# A nanobody against a putative aldolase from Gaiella occulta

How do you cover a greasy patch of protein when charged side chains sit all around it? That was the problem posed by this site on the putative 4-hydroxy-4-methyl-2-oxoglutarate aldolase from Gaiella occulta, where strands and a helix rich in valine and leucine lay among arginines and aspartates. Every structure and binding outcome you will meet here came from computer prediction, and none was measured.

Here is the target sequence: MDARIRPMWPGARVSGRAFTVRTPPGQHPSVKEALEIAGPGDVIVIDGAGFLERALWGDRLSLRAQERGIVGIVVDGAVRDVALIEELGFPVFAVASIPTAPQTDLAGEVGTVIECGGRRVEPGDLVVGDADGVVVVPAAAVDDVLGRLPRVAPPAGG

And here is the starting binder, a nanobody of 122 residues: QVQLQESGGGSVQPGGSLTLSCAASGYTFNILIMGWFRQAPGKENEGVAAINTFSDRTTYADSVKGRFTISRDNAKDTVYLRMNSLKPEDTAIYYCASLHVSTRTEEYEVYWGQGTQVTVSS

Predicted starting complex, target first:
């Protein structure tokens, strides 16, 4: 993903299956819907259209996500409550932090193909994030691993 | 960095069973796949079985289908290879391998265990 997608606290790391959200700029209803549907091992991936003037995520949603076994989020947009989120140990990757609350007037979509941080993300794609940024691995790209690995010899002496 | 520790190798008679295990330690966060490879004397390295750590989908070489089973524990840092109906041609050094993705470069990286000997003979 684009370099502007950053961990919101030092040492934040995420690994899991993408649960996708597309939301209108600064709008919250589909973010809350995703929180009700996503489950254990999911990473919520939010196309917030790069809009930075309202937060799409905070500490209360992070606590709720932890209770559901959601392993982190990635937001092409802004979040809030970064210090409280760090205390929870919940992985959040985003463009910026801002204290301004989201609006609730417009719904988006969940479970669709999105673009996040300049990357195409399909539901079920693998999302891996750490201090260096976020990588999306297409689910289909992992299926041919036995074909790839036989070309790599074991280390000398093994 | 990741370290892989294999165990469970040994000698068994034809038709016997063994279970191999591979424990991953260190930076296991970005493991995509864990799997087993084997190299018999004078032969090329052969993929045996693999498991996707996110979907739990499994893949097997045709030579082991129906006899070998790969599985993963709830902690998701250890994989097992249950080998049933063993044949002399299964004799090899078995290597655990893990496939990782670099978050910086989007390149795949492979780490190998030291190997464990499996010998099938009467």

I number residues sequentially along each chain, without an antibody numbering scheme.

In the starting model, the binder's CDR1 reached from the target's Arg13 and Asp130 to the helix carrying Val142 and Val145. CDR2 lay against the strand around Ser15, CDR3 covered Val128, Val135 and Val137, and framework residues met Leu149, Pro154 and Pro155. A script chose the mutations, and each variant was built on and compared with the best design so far, which I will call the baseline.

## The edges of CDR1 and CDR3

We began with Asn30→Asp in CDR1 and Tyr108→Val in CDR3, and predicted affinity following this pair turned out lower. Asn30 had only grazed the target's Val128, while Tyr108 had brushed Val137, Ala141 and Arg148. The variant could not be placed on the target with confidence, so there were no new contacts to inspect. A charge near a valine may have been costly, or the lost aromatic ring may have mattered, but we could not separate the two.

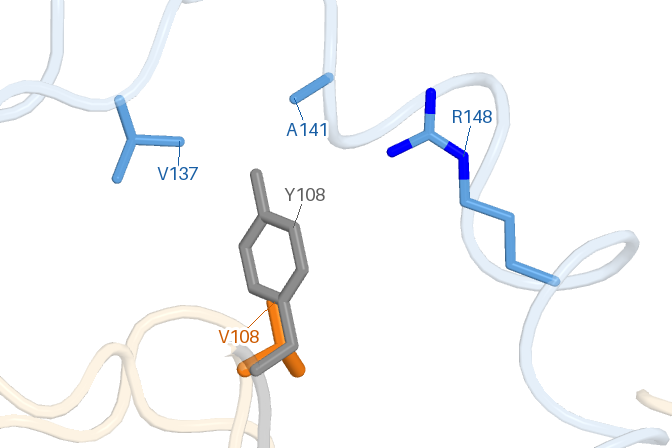
Tyr108→Val beside the target's Val137, Ala141 and Arg148, with the old side chain in gray, the new one in orange and target residues in blue. Here and below, any dashes link polar atoms that lie close in one sampled model; the text counts only contacts that most of the models share.

The variant carrying Tyr27→Thr in CDR1 and Leu99→Gly in CDR3 was predicted to associate about as readily as the baseline. Tyr27 had hydrogen-bonded to the target's Asp130, whereas the shorter threonine merely grazed Arg13. Position 99 stayed in faint contact with the target's Leu149. Elsewhere, the binder's Asn52 gained a hydrogen bond to Asp143, and its Tyr108 packed against Arg148 and bonded to the backbone of Ala141. Those gains may have offset the loss, but the baseline stayed as it was.

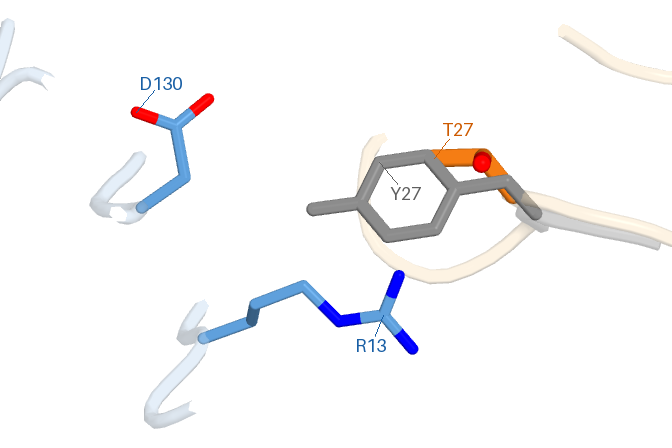
Tyr27→Thr, shown with the target's Arg13 and Asp130.

Under Leu99→Asp alone, the modelled affinity moved downward. The leucine had made only light contact with the target's Leu149, yet aspartate left no reliable binding arrangement. Remember that glycine had been tolerated here, albeit with a second mutation. I would infer that the trouble lay in bringing a carboxylate, which is costly to strip of water, close to a hydrophobic surface.

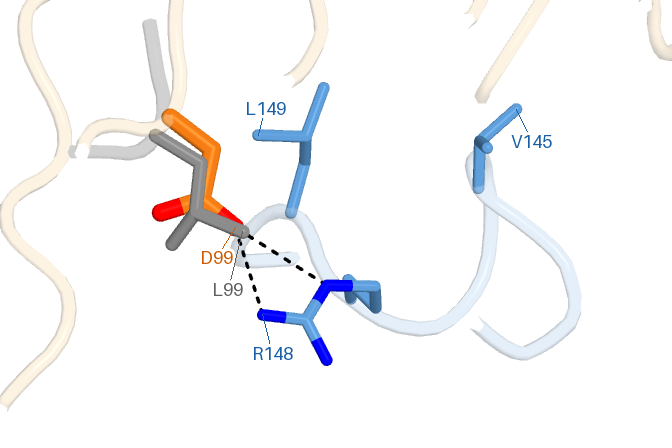
Leu99→Asp, shown with the target's Val145, Arg148 and Leu149.

## The helix face and the strand around Ser15

Following Ile33→Ser in CDR1 and Thr53→Val in CDR2, predicted affinity came out higher. Ile33 had packed against the target's Val142 and Val145, and serine kept only Val145. Position 53 made no consistent contact before or after. Meanwhile the binder's Asn52 settled against Val142 and hydrogen-bonded to Asp143, and its Thr59 left Leu146. Perhaps the smaller residue at 33 let CDR2 sit differently on the helix, though neither mutation was tested alone. Both were carried into the new baseline.

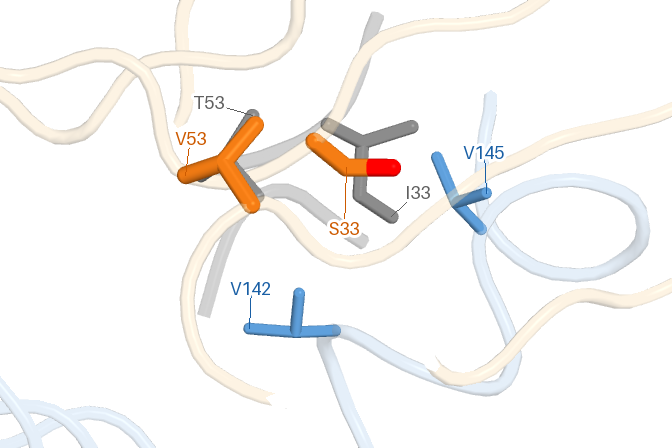
Ile33→Ser and Thr53→Val, shown with the target's Val142 and Val145.

With Phe29→Tyr in CDR1, the binder was expected to associate roughly as well as the baseline. Phenylalanine had packed against the target's Arg13, Val14, Ser15 and Val128, with a backbone hydrogen bond to Ser15. Tyrosine kept that bond and gained another to Asp130, against which it also packed, but gave up the packing on Val14 and Ser15. It looked like an even trade, and phenylalanine stayed.

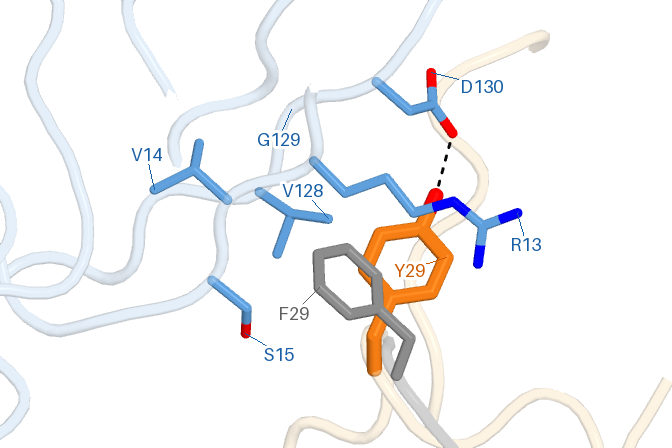
Phe29→Tyr, shown with target residues including Arg13, Val14, Ser15, Val128 and Asp130.

Under Asn52→Phe in CDR2, computed affinity fell a long way. Asparagine had both rested on the target's Val142 and hydrogen-bonded to Asp143, and with phenylalanine no dependable complex emerged. A small amide suits a boundary between greasy and charged surface. The ring could not make that hydrogen bond, and it was probably too bulky as well.

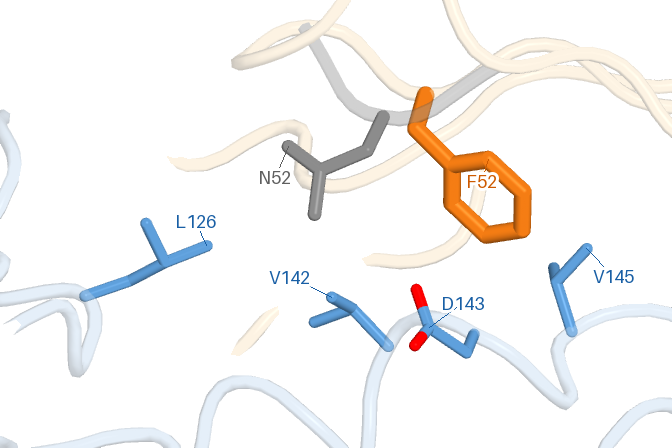
Asn52→Phe, shown with the target's Leu126, Val142, Asp143 and Val145.

Predicted affinity following Phe29→Ile turned out higher. Isoleucine preserved the packing on the target's Arg13, Val14 and Ser15, along with the backbone bond to Ser15, but lost Val128. The binder's Tyr27 now packed against Asp130, while its Leu99 came away from Val145. These contacts did not fully explain the gain. A compact, branched side chain may simply have fitted the strand better than either aromatic ring. Ile29 joined the baseline.

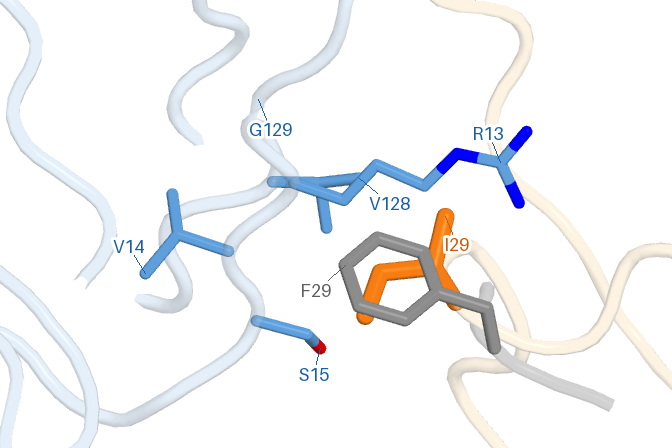
Phe29→Ile, shown with target residues including Arg13, Val14, Ser15 and Val128.

The Phe54→Ala variant, in CDR2, was predicted to associate far less readily than the baseline. The ring had lain across the target's Ser15, Gly16, Arg17 and Leu126, whereas alanine scarcely reached Arg17 and Leu126. Glycine leaves a strand's backbone exposed, offering the kind of flat surface that a ring covers well. The binder's Ser33 and Leu99 gained some packing on the helix, but its Leu32 left Val142, its Asn45 lost a hydrogen bond to the backbone of Val152, and its Arg57 lost a salt bridge to Asp143. Removing the ring seemed to shift the whole interface.

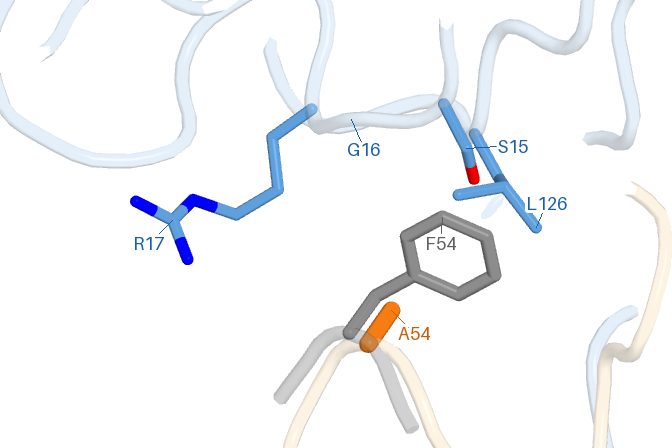
Phe54→Ala, shown with the target's Ser15, Gly16, Arg17 and Leu126.

## The valine-rich strands and their rim

Under Glu106→Gly in CDR3, the modelled affinity hardly moved. Glutamate had formed a salt bridge with the target's Arg119, and glycine was left just brushing Val135. Why would a salt bridge count for so little? Where charges are exposed, water competes for both partners, and that may have been the case here. The baseline kept Glu106.

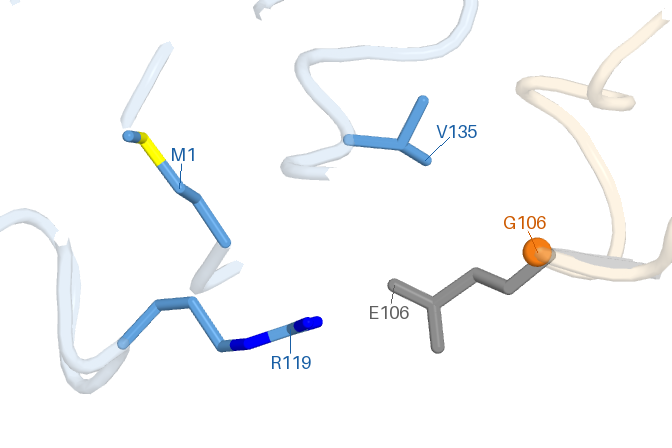
Glu106→Gly, shown with the target's Met1, Arg119 and Val135.

Following Leu32→Lys in CDR1, predicted affinity was much lower. In this baseline, leucine packed against the target's Val137 and Val142, where strand and helix came together. With lysine, the binder found no convincing position. The likely reason was an ammonium group pushed among hydrophobic side chains that could not replace its water.

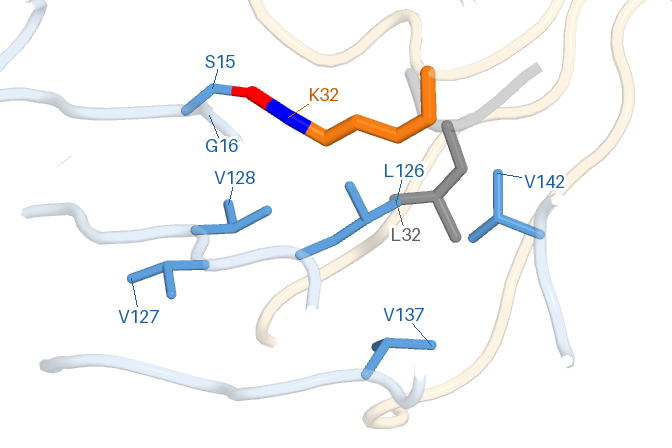
Leu32→Lys, shown with target residues including Leu126, Val128, Val137 and Val142.

The variant with Thr103→His in CDR3 was also expected to associate far less readily than the baseline. Threonine had done double duty, packing against the target's Val128, Asp130 and Val135 while hydrogen-bonding to Asp130. Histidine yielded no trustworthy model of the complex. It can form hydrogen bonds too, so I suspect that its larger ring did not fit a spot suited to a methyl and a hydroxyl.

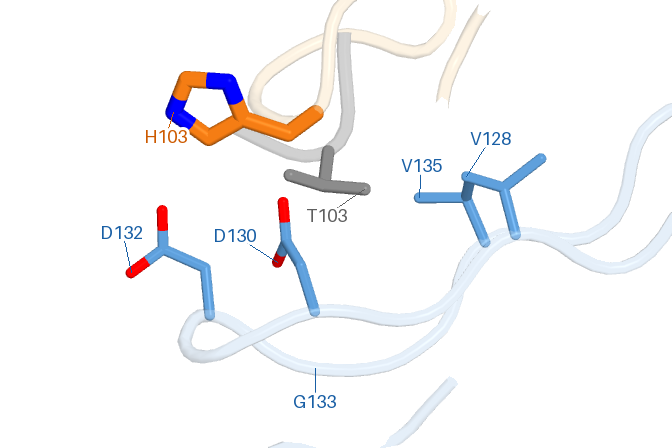
Thr103→His, shown with target residues including Val128, Asp130 and Val135.

Under Tyr27→Phe together with Asn30→Gly, both in CDR1, computed affinity dropped sharply. Tyr27 had packed against the target's Arg13 and Asp130 and hydrogen-bonded to the latter, while Asn30 had grazed Val128. The variant had no well-defined placement. It is tempting to blame the missing hydroxyl, but the earlier variant with Thr27 had lost that bond and held level. Both variants that altered Asn30 fared worse, so it may have helped shape the loop, although it was never mutated alone.

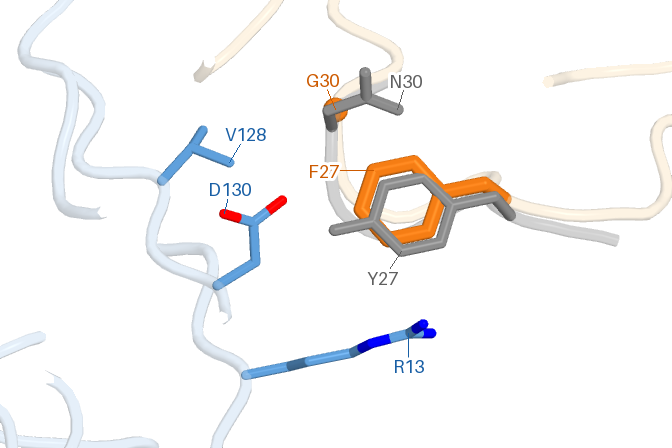
Tyr27→Phe and Asn30→Gly, shown with the target's Arg13, Val128 and Asp130.

Predicted affinity following Leu32→Phe turned out far lower. In place of leucine's packing on the target's Val137 and Val142, we again had no credible complex. Since phenylalanine is hydrophobic, charge could not be the whole story at this position. Taken with lysine, the result suggested a confined space that selected for shape as well as greasiness.

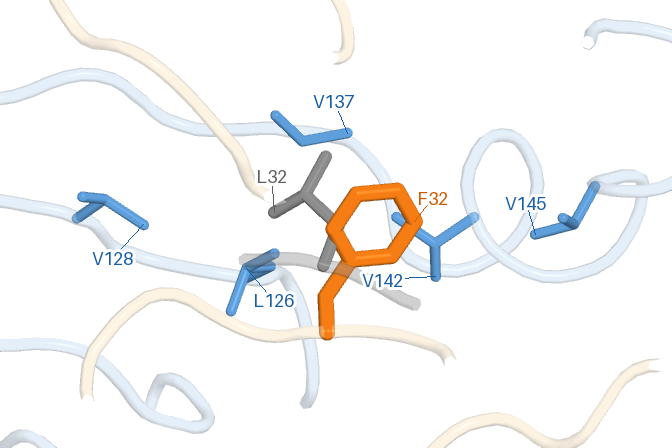
Leu32→Phe, shown with target residues including Leu126, Val128, Val137 and Val142.

## CDR2 beside Arg17

With Phe54→Ser, the binder was predicted to associate much less readily than the baseline. The ring's packing from the target's Ser15 through Arg17 and on Leu126 shrank to faint contact with Arg17 and Leu126. As with alanine, the binder's Leu32 and Asn45 lost their contacts with Val142 and Val152, and new packing by its Ser33, Leu99 and Glu106 did not compensate. Small residues, polar or not, apparently could not replace the ring's broad surface.

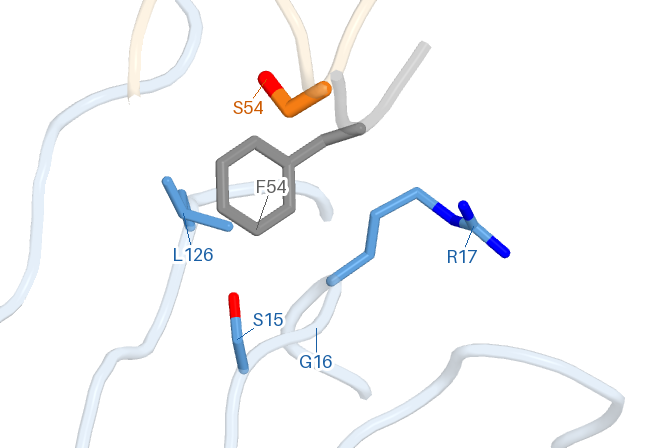
Phe54→Ser, shown with the target's Ser15, Gly16, Arg17 and Leu126.

Under Ser55→Asp, next door in CDR2, the modelled affinity moved upward. Serine had made no lasting contact, and aspartate only brushed the target's Arg17. Attraction between the opposite charges was a plausible contributor, although no salt bridge appeared. The binder's Val101 gained packing on Val135 and its Tyr108 on Ala141, while its Leu32 left Val142 and its Phe54 left Ser15. Asp55 was kept.

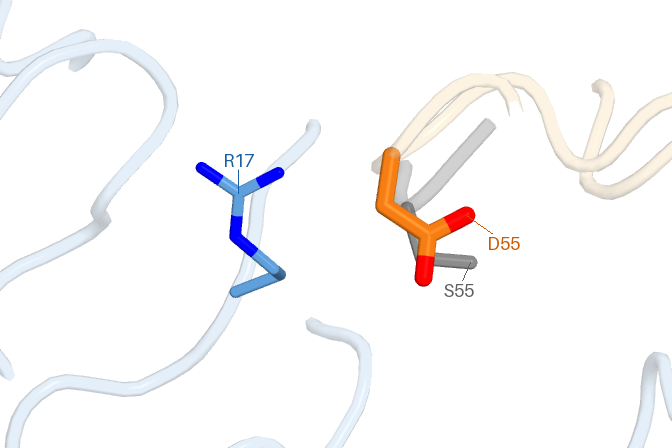
Ser55→Asp, shown with the target's Arg17.

## What this target asked of a binder

That variant was the best overall, combining Phe29→Ile, Ile33→Ser, Thr53→Val and Ser55→Asp. It was predicted to bind far better than the starting nanobody, with a confidently modelled interface.

Here is its sequence: QVQLQESGGGSVQPGGSLTLSCAASGYTINILSMGWFRQAPGKENEGVAAINVFDDRTTYADSVKGRFTISRDNAKDTVYLRMNSLKPEDTAIYYCASLHVSTRTEEYEVYWGQGTQVTVSS

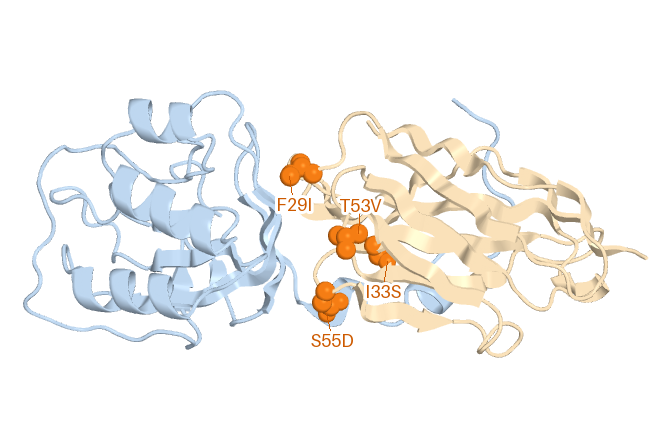
The whole final complex, with the target in pale blue, the binder in pale orange and the side chains that differ from the start as orange spheres.

So what did the predictions favor? They favored a broad ring at binder position 54, over the target's Gly16, Arg17 and Leu126, and isoleucine at 29, along Arg13 to Ser15. They preferred leucine at 32, even though its contacts varied between models. Where greasy and acidic surface met, they favored small polar residues: the binder's Asn52 by Val142 and Asp143, and its Thr103 by Val128, Val135 and Asp130. Aspartate at 55 helped near Arg17, while Ser33 and Val53 were supported only as a pair.

The binder's Val101, Phe37, Ala50, Val110, Tyr95 and Trp112 supplied further hydrophobic packing, though none was varied, and its Glu106 salt bridge appeared dispensable. The predictions argued against lysine at 32, aspartate at 99, bulky rings at 32, 52 or 103, and small side chains at 54, and they suggested caution with Asn30. They favored a binder that fitted the greasy surface closely and kept its charges near complementary ones at the rim.